# Design review: a nanobody against a YCII-related domain

The surface covered by this nanobody (VHH) was a helical stretch, with neighbouring loops and strands, on a YCII-related domain-containing protein from the Terrabacteria group. All structures and outcomes here were computed, not measured.

Target sequence, possibly one domain of the protein: MAKYAFLFIDDGVDYQGAPTPEQQKVYADIFKWFETNGGRIVDGGAELQPTRTATTIRHPNGKATVMDGPFIEAKESVGGYTIFELPDREAAIALAKTWPGHAVEVRSLVEQRDDQNVPADLARR

Starting nanobody: QVQLQESGGGLVQSGGSLRLSCAASRNINFLRSMGWYRQAPGNQRELVASIASNGNTNYVDSVKGRFTISRDIAENTVYLQMNSLNPEDTAVYYCKGEYVVRRVSKNYWGKGTQVTVSS

This is the structural model for those sequences.
């Protein structure tokens, strides 16, 4: 068993107003997907606001710079996340293939490290 | 399709305790939040306590320190431990589950359980 982040990817379209019937069907499929797979969820996560609301802070040479917008200009963006516990990467990919939304990126979590096992060059950081 | 069923209500004397249970027909960990609401006759239904998917809890001021919300994910159950009850706590208590996608919500409500606190 390992933990996997499912990063739900939006298609870059800024949907305003009430959902269309087609959008409502996708949302119904998403609600059902979460109901069906809820037993594997360890953190339900959250839905994020659109990238137009983002602020990116960078620290070039130790000095903070603040910029409106997401860290990368791309059509697709992360719109939300959920943490699953699944047997292995193959199981995570199989579950991700059933996602009814636009796209999903699956990444394993770094679990708690034992300080005794940390390499000496990393341990001084 | 999640069905919620409350239990544990009843009649209790002032200063007493009750524990409410809300059993779900399937896993509740996908819900953004679960909560307890109450409604006295002639009043609007009000939030009592809520628990988010990450475990964070919230309480209305009138119950802080007396009520504790908790969950058992393996049993698909949310609890409300009610201590130091007073007659103002008399109401029908409802369990609610909520999930939201793109400002569209799906809410799940139980049928309610009566709590009556005698003076």
């Amino acid at each position: 068993m390992a933990k996997y982040a499912f990063l739900f990817i939006d298609d870059g379209v800024d949907y305003q107003g009430a959902p269309t019937p087609e959008q409502q069907k996708v949302y119904a499929d998403i609600f059902k997907w979460f109901e069906t797979n809820g037993g594997r969820i360890v953190d339900g996560g959250a839905e994020l606001q659109p990238t137009r609301t983002a602020t990116t802070i960078r620290h070039p040479n130790g000095k903070a710079t603040v910029m409106d917008g997401p860290f990368i200009e791309a059509k697709e963006s992360v719109g939300g996340y959920t943490i699953f516990e699944l047997p292995d990467r193959e199981a995570a990919i199989a579950l991700a293939k059933t996602w009814p939304g636009h796209a999903v990126e699956v990444r394993s979590l770094v679990e708690q490290r034992d300080d005794q096992n940390v390499p000496a060059d990393l341990a001084r950081r | 399709q999640v069905q919620l069923q409350e239990s544990g209500g009843g009649l209790v004397q002032s200063g007493g305790s009750l524990r409410l249970s809300c059993a779900a027909s399937r896993n509740i960990n996908f819900l953004r939040s679960m909560g307890w609401y109450r409604q006295a006759p002639g009043n609007q239904r009000e939030l009592v306590a809520s628990i988010a998917s990450n475990g964070n809890t919230n309480y209305v001021d009138s119950v802080k320190g007396r009520f504790t919300i908790s969950r058992d994910i393996a049993e698909n159950t949310v609890y409300l431990q009610m201590n130091s009850l007073n007659p103002e706590d008399t109401a029908v208590y409802y369990c609610k589950g909520e999930y939201v996608v793109r400002r569209v919500s799906k809410n799940y409500w139980g049928k309610g359980t009566q709590v009556t606190v005698s003076s």

Numbering runs sequentially along each chain and follows no antibody scheme.

## 1. Position 27

The first candidate changed N to D at position 27, in the binder's CDR1. The starting design could not be placed reliably on the target, so the asparagine had no known partners. We'd expect this variant to bind about as well as the start. Its placement was equally uncertain, and the added negative charge was not kept.

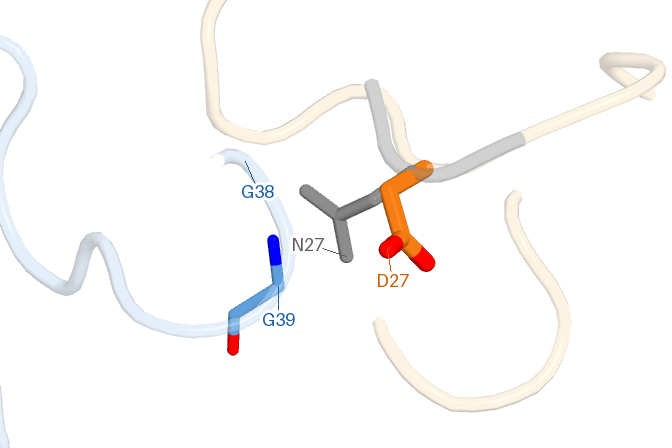
N to D at binder position 27 near target G38 and G39, with the old side chain gray, the new one orange and target residues blue. Here and below, any dashes link polar atoms that lie close in one sampled model; the text follows the consensus of the predictions, so the two can differ.

## 2. Position 108

This candidate changed Y to R at position 108 in CDR3, where the tyrosine's contacts were likewise unknown. It was predicted to bind more loosely than the start and was dropped. No dependable pose emerged to explain the cost of trading a ring for a flexible, positive side chain.

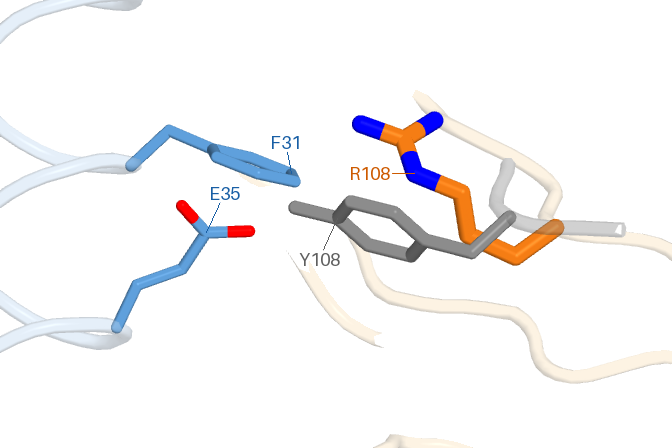
Y to R at binder position 108, with target F31 and E35.

## 3. Position 108

The same tyrosine was mutated again, Y to S at position 108. Judged against the start, this diminished predicted binding, and the tyrosine stayed. The pose remained unresolved, but serine's hydroxyl was no more a substitute than arginine's length, suggesting that the aromatic ring mattered.

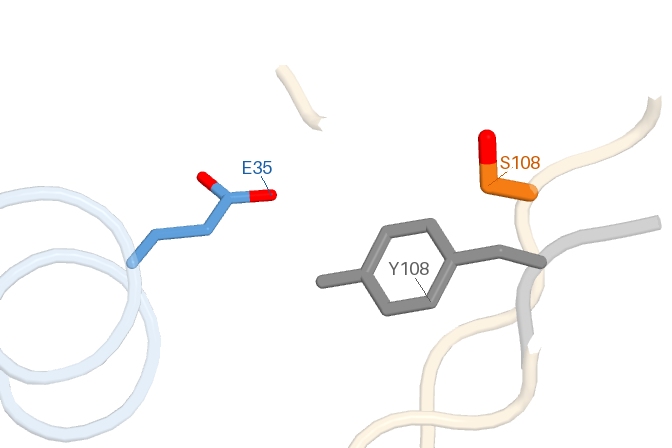
Y to S at binder position 108, with target E35.

## 4. Positions 30 and 103

Two mutations came together: F to S at position 30 in CDR1, and R to E at position 103 in CDR3. Neither original residue had established contacts. The modelled association was weaker than for the start, and both were discarded. With no trustworthy pose, the lost ring could not be separated from the reversed charge.

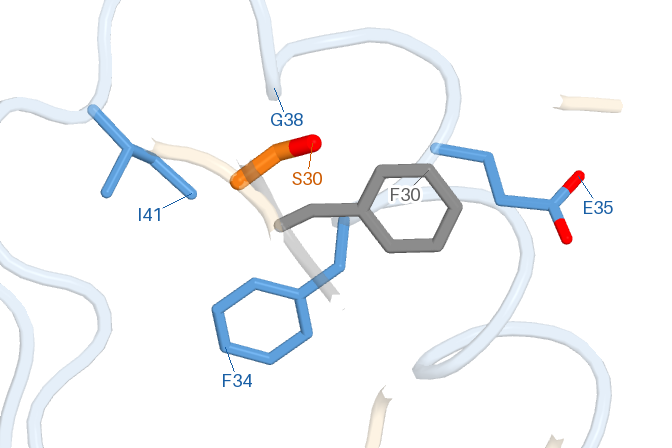
F to S at binder position 30, with target F34, E35, G38 and I41.

## 5. Positions 53 and 106

This candidate paired S to Y at position 53 in CDR2 with K to E at position 106 in CDR3, again without known contacts. It was predicted to be a poorer binder than the start and was set aside. Its position on the target stayed uncertain, and either the bulk or the charge could have been responsible.

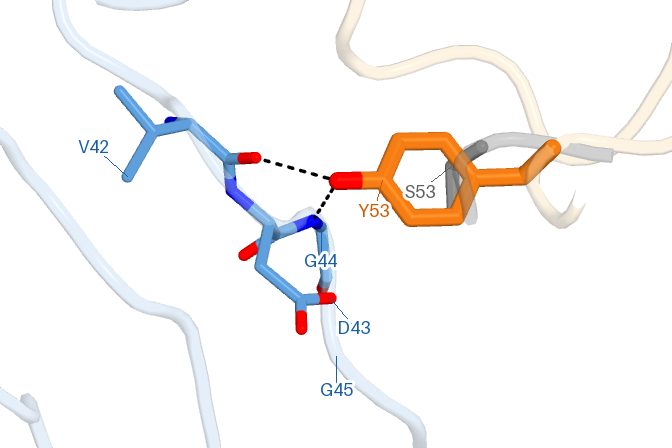
S to Y at binder position 53, with target V42, D43, G44 and G45.

## 6. Position 29

The mutation was N to Y at position 29, a CDR1 residue with no assigned partners. It yielded a binder predicted to be equivalent to the start and was not kept. Since neither design had a settled pose, this said little about the room available for a ring.

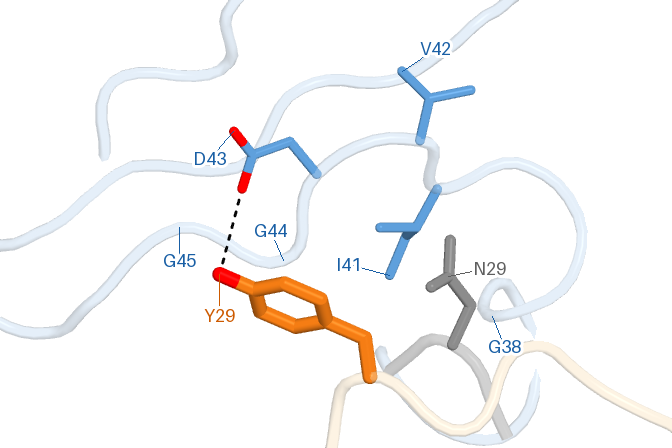
N to Y at binder position 29, with target G38 and I41 through G45.

## 7. Position 106

This candidate changed K to F at position 106, replacing a CDR3 lysine whose contacts were undefined. We'd expect stronger binding than for the start, and it became the best design so far.

A credible pose now appeared, with binder F106 resting against target Y27, A28 and F31. These residues formed a largely nonpolar helix face, which probably suited a flat hydrophobic ring better than a charged lysine.

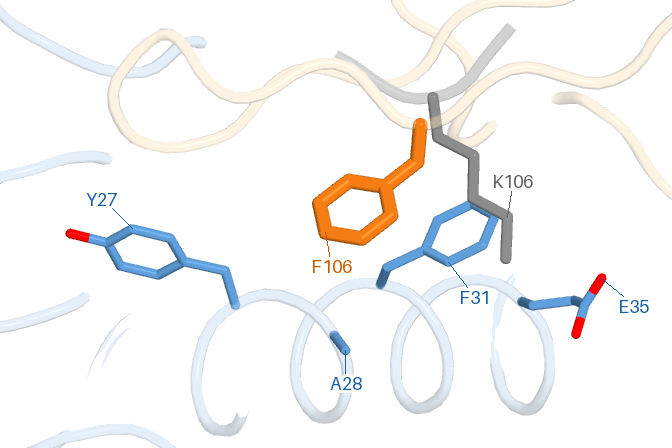
K to F at binder position 106, with target Y27, A28, F31 and E35.

## 8. Position 53

The mutation was S to N at position 53, where the CDR2 serine made no consistent contact. The candidate was predicted to bind much like the best design so far and was not adopted. Asparagine only grazed target G44 and G45, probably too lightly to matter.

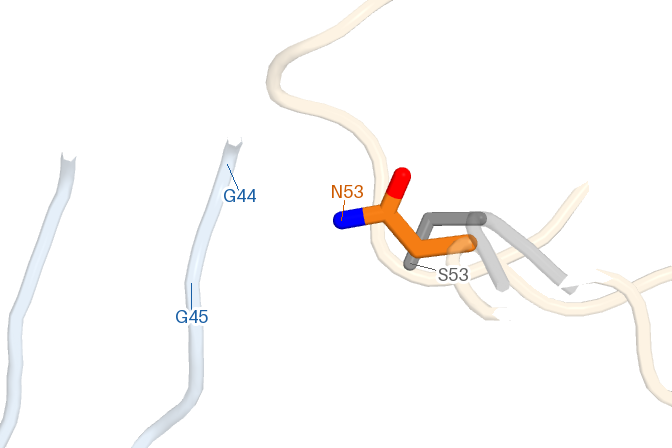
S to N at binder position 53, with target G44 and G45.

## 9. Position 99

This candidate changed Y to F at position 99 in CDR3, where the tyrosine lay against target F31 and F34. Judged against the best design so far, it improved predicted binding and was carried forward alongside F106.

Phenylalanine kept those partners and also reached target I30. Burying a hydroxyl without a hydrogen-bond partner is costly, so removing it plausibly let the ring settle better among these nonpolar side chains.

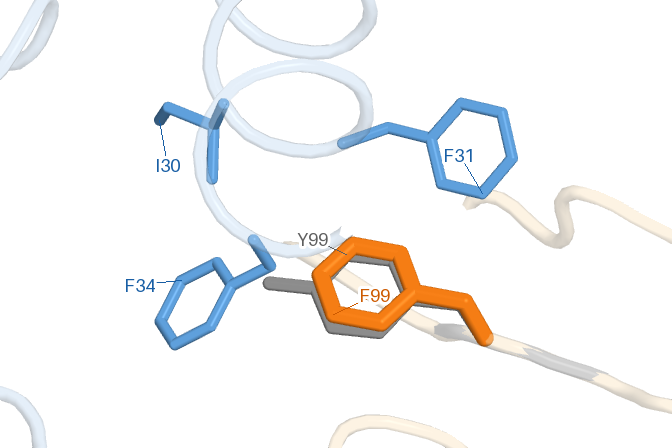
Y to F at binder position 99, with target I30, F31 and F34.

## 10. Positions 27 and 32

Two CDR1 mutations were combined: N to Y at position 27 and R to T at position 32. The asparagine sat against target G38 and G39, while the arginine had no lasting contact. The modelled association was stronger than in the best design so far, and both mutations were kept.

Binder Y27 covered the same glycines, T32 made no lasting contact either, and binder N29 gained a hydrogen bond to the backbone of target G38. Glycines leave backbone exposed for a ring to lie on, but the threonine could also have reshaped the loop. Neither mutation could be credited alone.

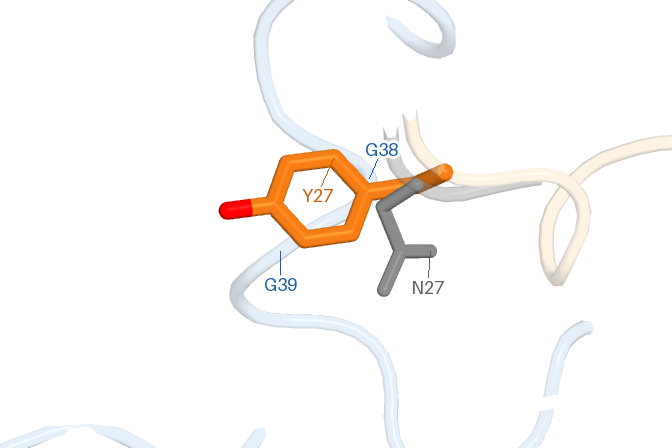
N to Y at binder position 27, with target G38 and G39.

## 11. Positions 29 and 53

This candidate combined N to A at position 29 with S to N at position 53. Binder N29 had hydrogen-bonded to the backbone of target G38 and I41 and leaned on I41, while S53 brushed target G45. The pair was predicted to be on par with the best design so far and was not retained.

Alanine kept the I41 packing without the hydrogen bonds, and N53 bonded to the G45 backbone. A loss might have offset a gain, or both might have been unimportant.

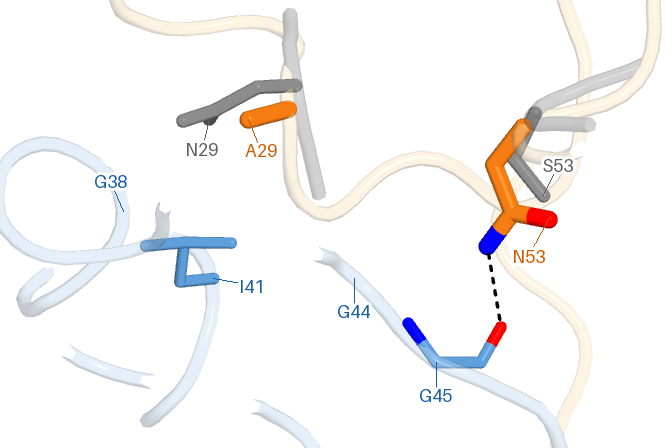
N to A at binder position 29 and S to N at position 53, with target G38, I41, G44 and G45.

## 12. Position 29

Here N to A at position 29 stood alone, removing the amide that bonded to target G38 and I41. It yielded a binder predicted to match the best design so far, so asparagine stayed. Alanine still touched I41. The hydrogen bonds apparently added little net benefit, perhaps because water could satisfy the same backbone groups.

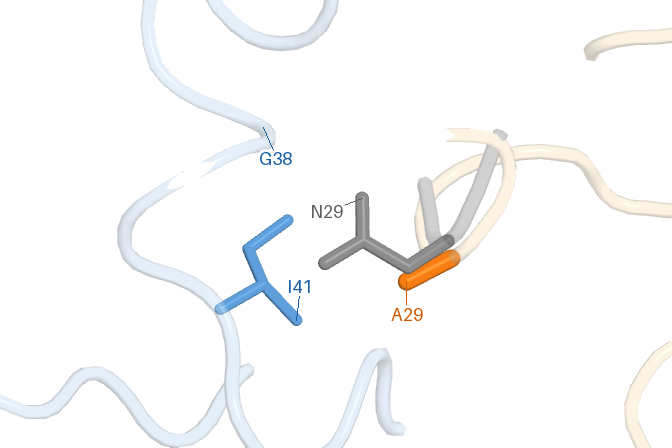
N to A at binder position 29, with target G38 and I41.

## 13. Position 53

S to N at position 53 was also tried alone, replacing the serine that skimmed target G45. We'd expect binding on par with the best design so far, and serine was retained. The new hydrogen bond to the G45 backbone brought no evident gain. The two mutations in candidate 11 therefore looked individually neutral.

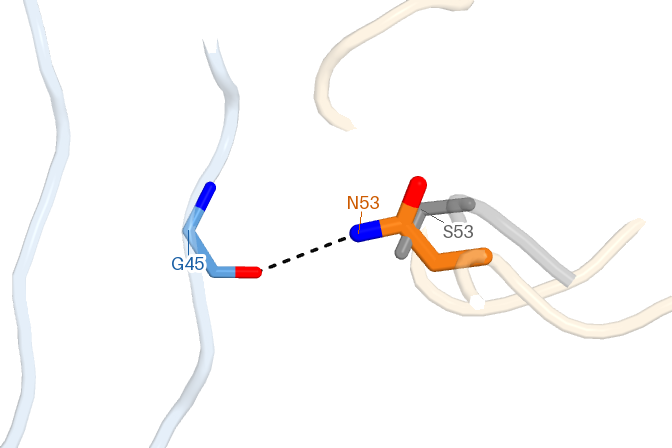
S to N at binder position 53, with target G45.

## 14. Position 101

This candidate changed V to I at position 101 in CDR3, where valine rested on target Y27. It was predicted to bind just like the best design so far and was not kept. Isoleucine additionally reached target I30, while binder V2 lost its packing on target E35. These changes may have balanced out.

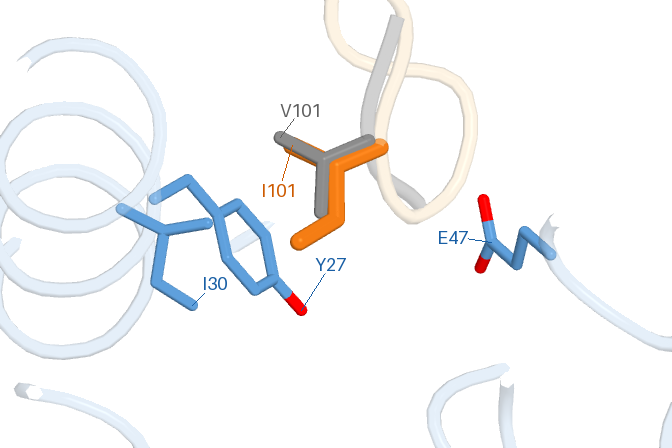
V to I at binder position 101, with target Y27, I30 and E47.

## 15. Positions 27 and 106

Two starting residues were restored: Y to N at position 27 and F to K at position 106. The binder's tyrosine had covered target G38 and G39, and its phenylalanine target Y27, A28 and F31. Judged against the best design so far, predicted binding fell sharply, and both rings stayed.

Binder N27 still met the glycines and hydrogen-bonded to the target I41 backbone. K106 touched target F31 and formed a salt bridge with E35, but lost target Y27 and A28. Elsewhere, binder R26 bonded to the E35 backbone, and V101 and V104 reached F31. Binder V2 and N29 lost hydrogen bonds to target E35 and G38 respectively, and F30 left F31.

The new contacts apparently could not replace the aromatic packing. Candidate 7 implicated position 106, though each mutation's share was unknown.

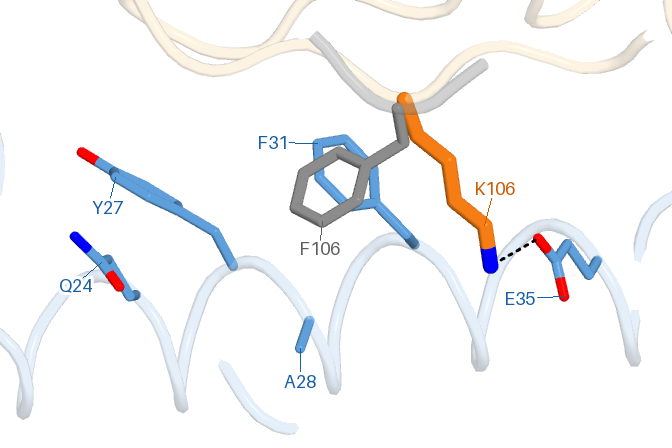
F to K at binder position 106, with target Q24, Y27, A28, F31 and E35.

## 16. Position 99

The mutation was F to I at position 99, replacing the ring that sat against target I30, F31 and F34. The modelled association was far weaker than in the best design so far, so phenylalanine stayed.

Isoleucine kept F31 and F34 but missed I30. Binder F30 lost target F31, binder V2 lost its packing on target E35, and the binder's R103 came close to a like charge, R52. Hydrophobicity alone seemed insufficient: the site probably needed a flat ring's reach, ideally without tyrosine's hydroxyl.

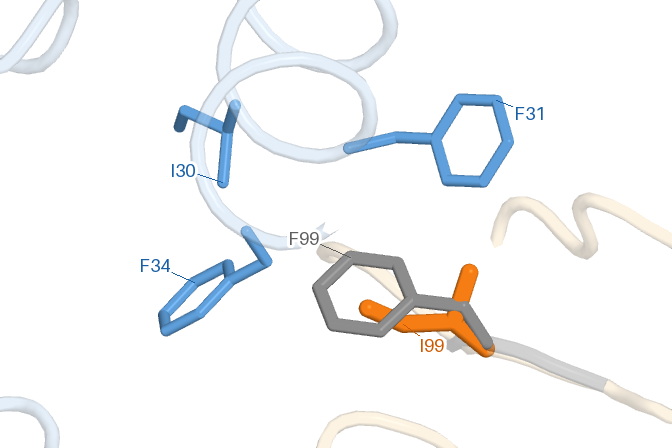
F to I at binder position 99, with target I30, F31 and F34.

## 17. Position 104

This candidate changed V to T at position 104 in CDR3, where valine touched target P19 and Y27. It was predicted to be on par with the best design so far and was not adopted. Threonine, similar in shape, kept Y27 but lost P19, suggesting that the proline contact contributed little.

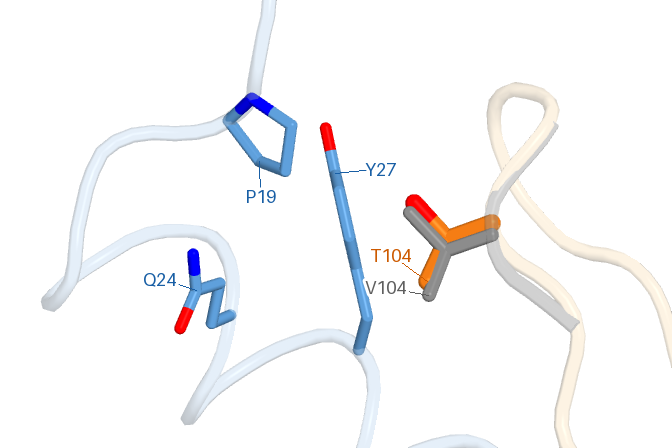
V to T at binder position 104, with target P19, Q24 and Y27.

## 18. Position 29

The mutation was N to L at position 29, replacing the asparagine that packed on target I41 and bonded to the G38 and I41 backbone. It yielded a binder predicted to be much looser than the best design so far and was rejected.

Leucine held no stable contact with the target. Lost hydrogen bonds were an unlikely explanation, since alanine had been tolerated. More plausibly, a bulky nonpolar branch fitted poorly against the polar backbone. Tyrosine had been neutral here, but in a design with no settled interface to disturb.

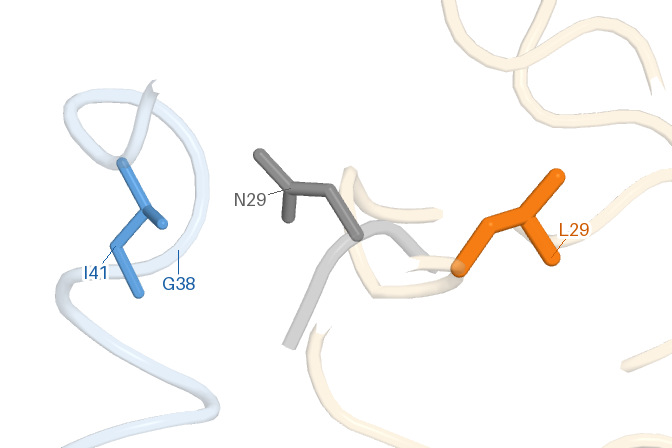
N to L at binder position 29, with target G38 and I41.

## The final design and what this target wants

The best design overall was candidate 10, carrying N to Y at position 27, R to T at position 32, Y to F at position 99 and K to F at position 106. Its predicted binding was far better than the start's, although the modelled interface was only moderately certain.

Final sequence: QVQLQESGGGLVQSGGSLRLSCAASRYINFLTSMGWYRQAPGNQRELVASIASNGNTNYVDSVKGRFTISRDIAENTVYLQMNSLNPEDTAVYYCKGEFVVRRVSFNYWGKGTQVTVSS

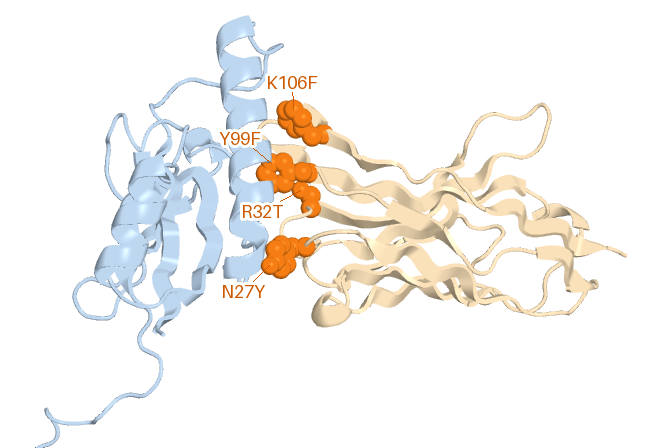
The final complex, with the target pale blue, the binder pale orange and side chains that differ from the start shown as orange spheres.

The predictions favored aromatic cover of the target's nonpolar helix face. The clearest preferences were phenylalanine at binder position 99, against target I30, F31 and F34, and at position 106, against target Y27, A28 and F31. Binder Y108 packed on F31 and hydrogen-bonded to E35, and both its replacements fared worse in the starting design. Binder F30 lay on target F31, F34 and E35, and binder Y27 on the glycines, although neither ring's contribution was isolated.

Around this core, the predictions favored asparagine or alanine at binder position 29 and accepted compact, branched side chains at 101 and 104. Binder R102 formed salt bridges with target D10 and E47 and packed on target Y15 and Y27, while framework V2 contacted target E35. Neither was mutated, so their importance remained untested.

The predictions argued against leucine at binder position 29, isoleucine or tyrosine at 99, lysine at 106, and arginine or serine at 108. An extra hydrogen bond from position 53 earned nothing detectable, and the modelled target responded most clearly to well-fitted rings on its helix.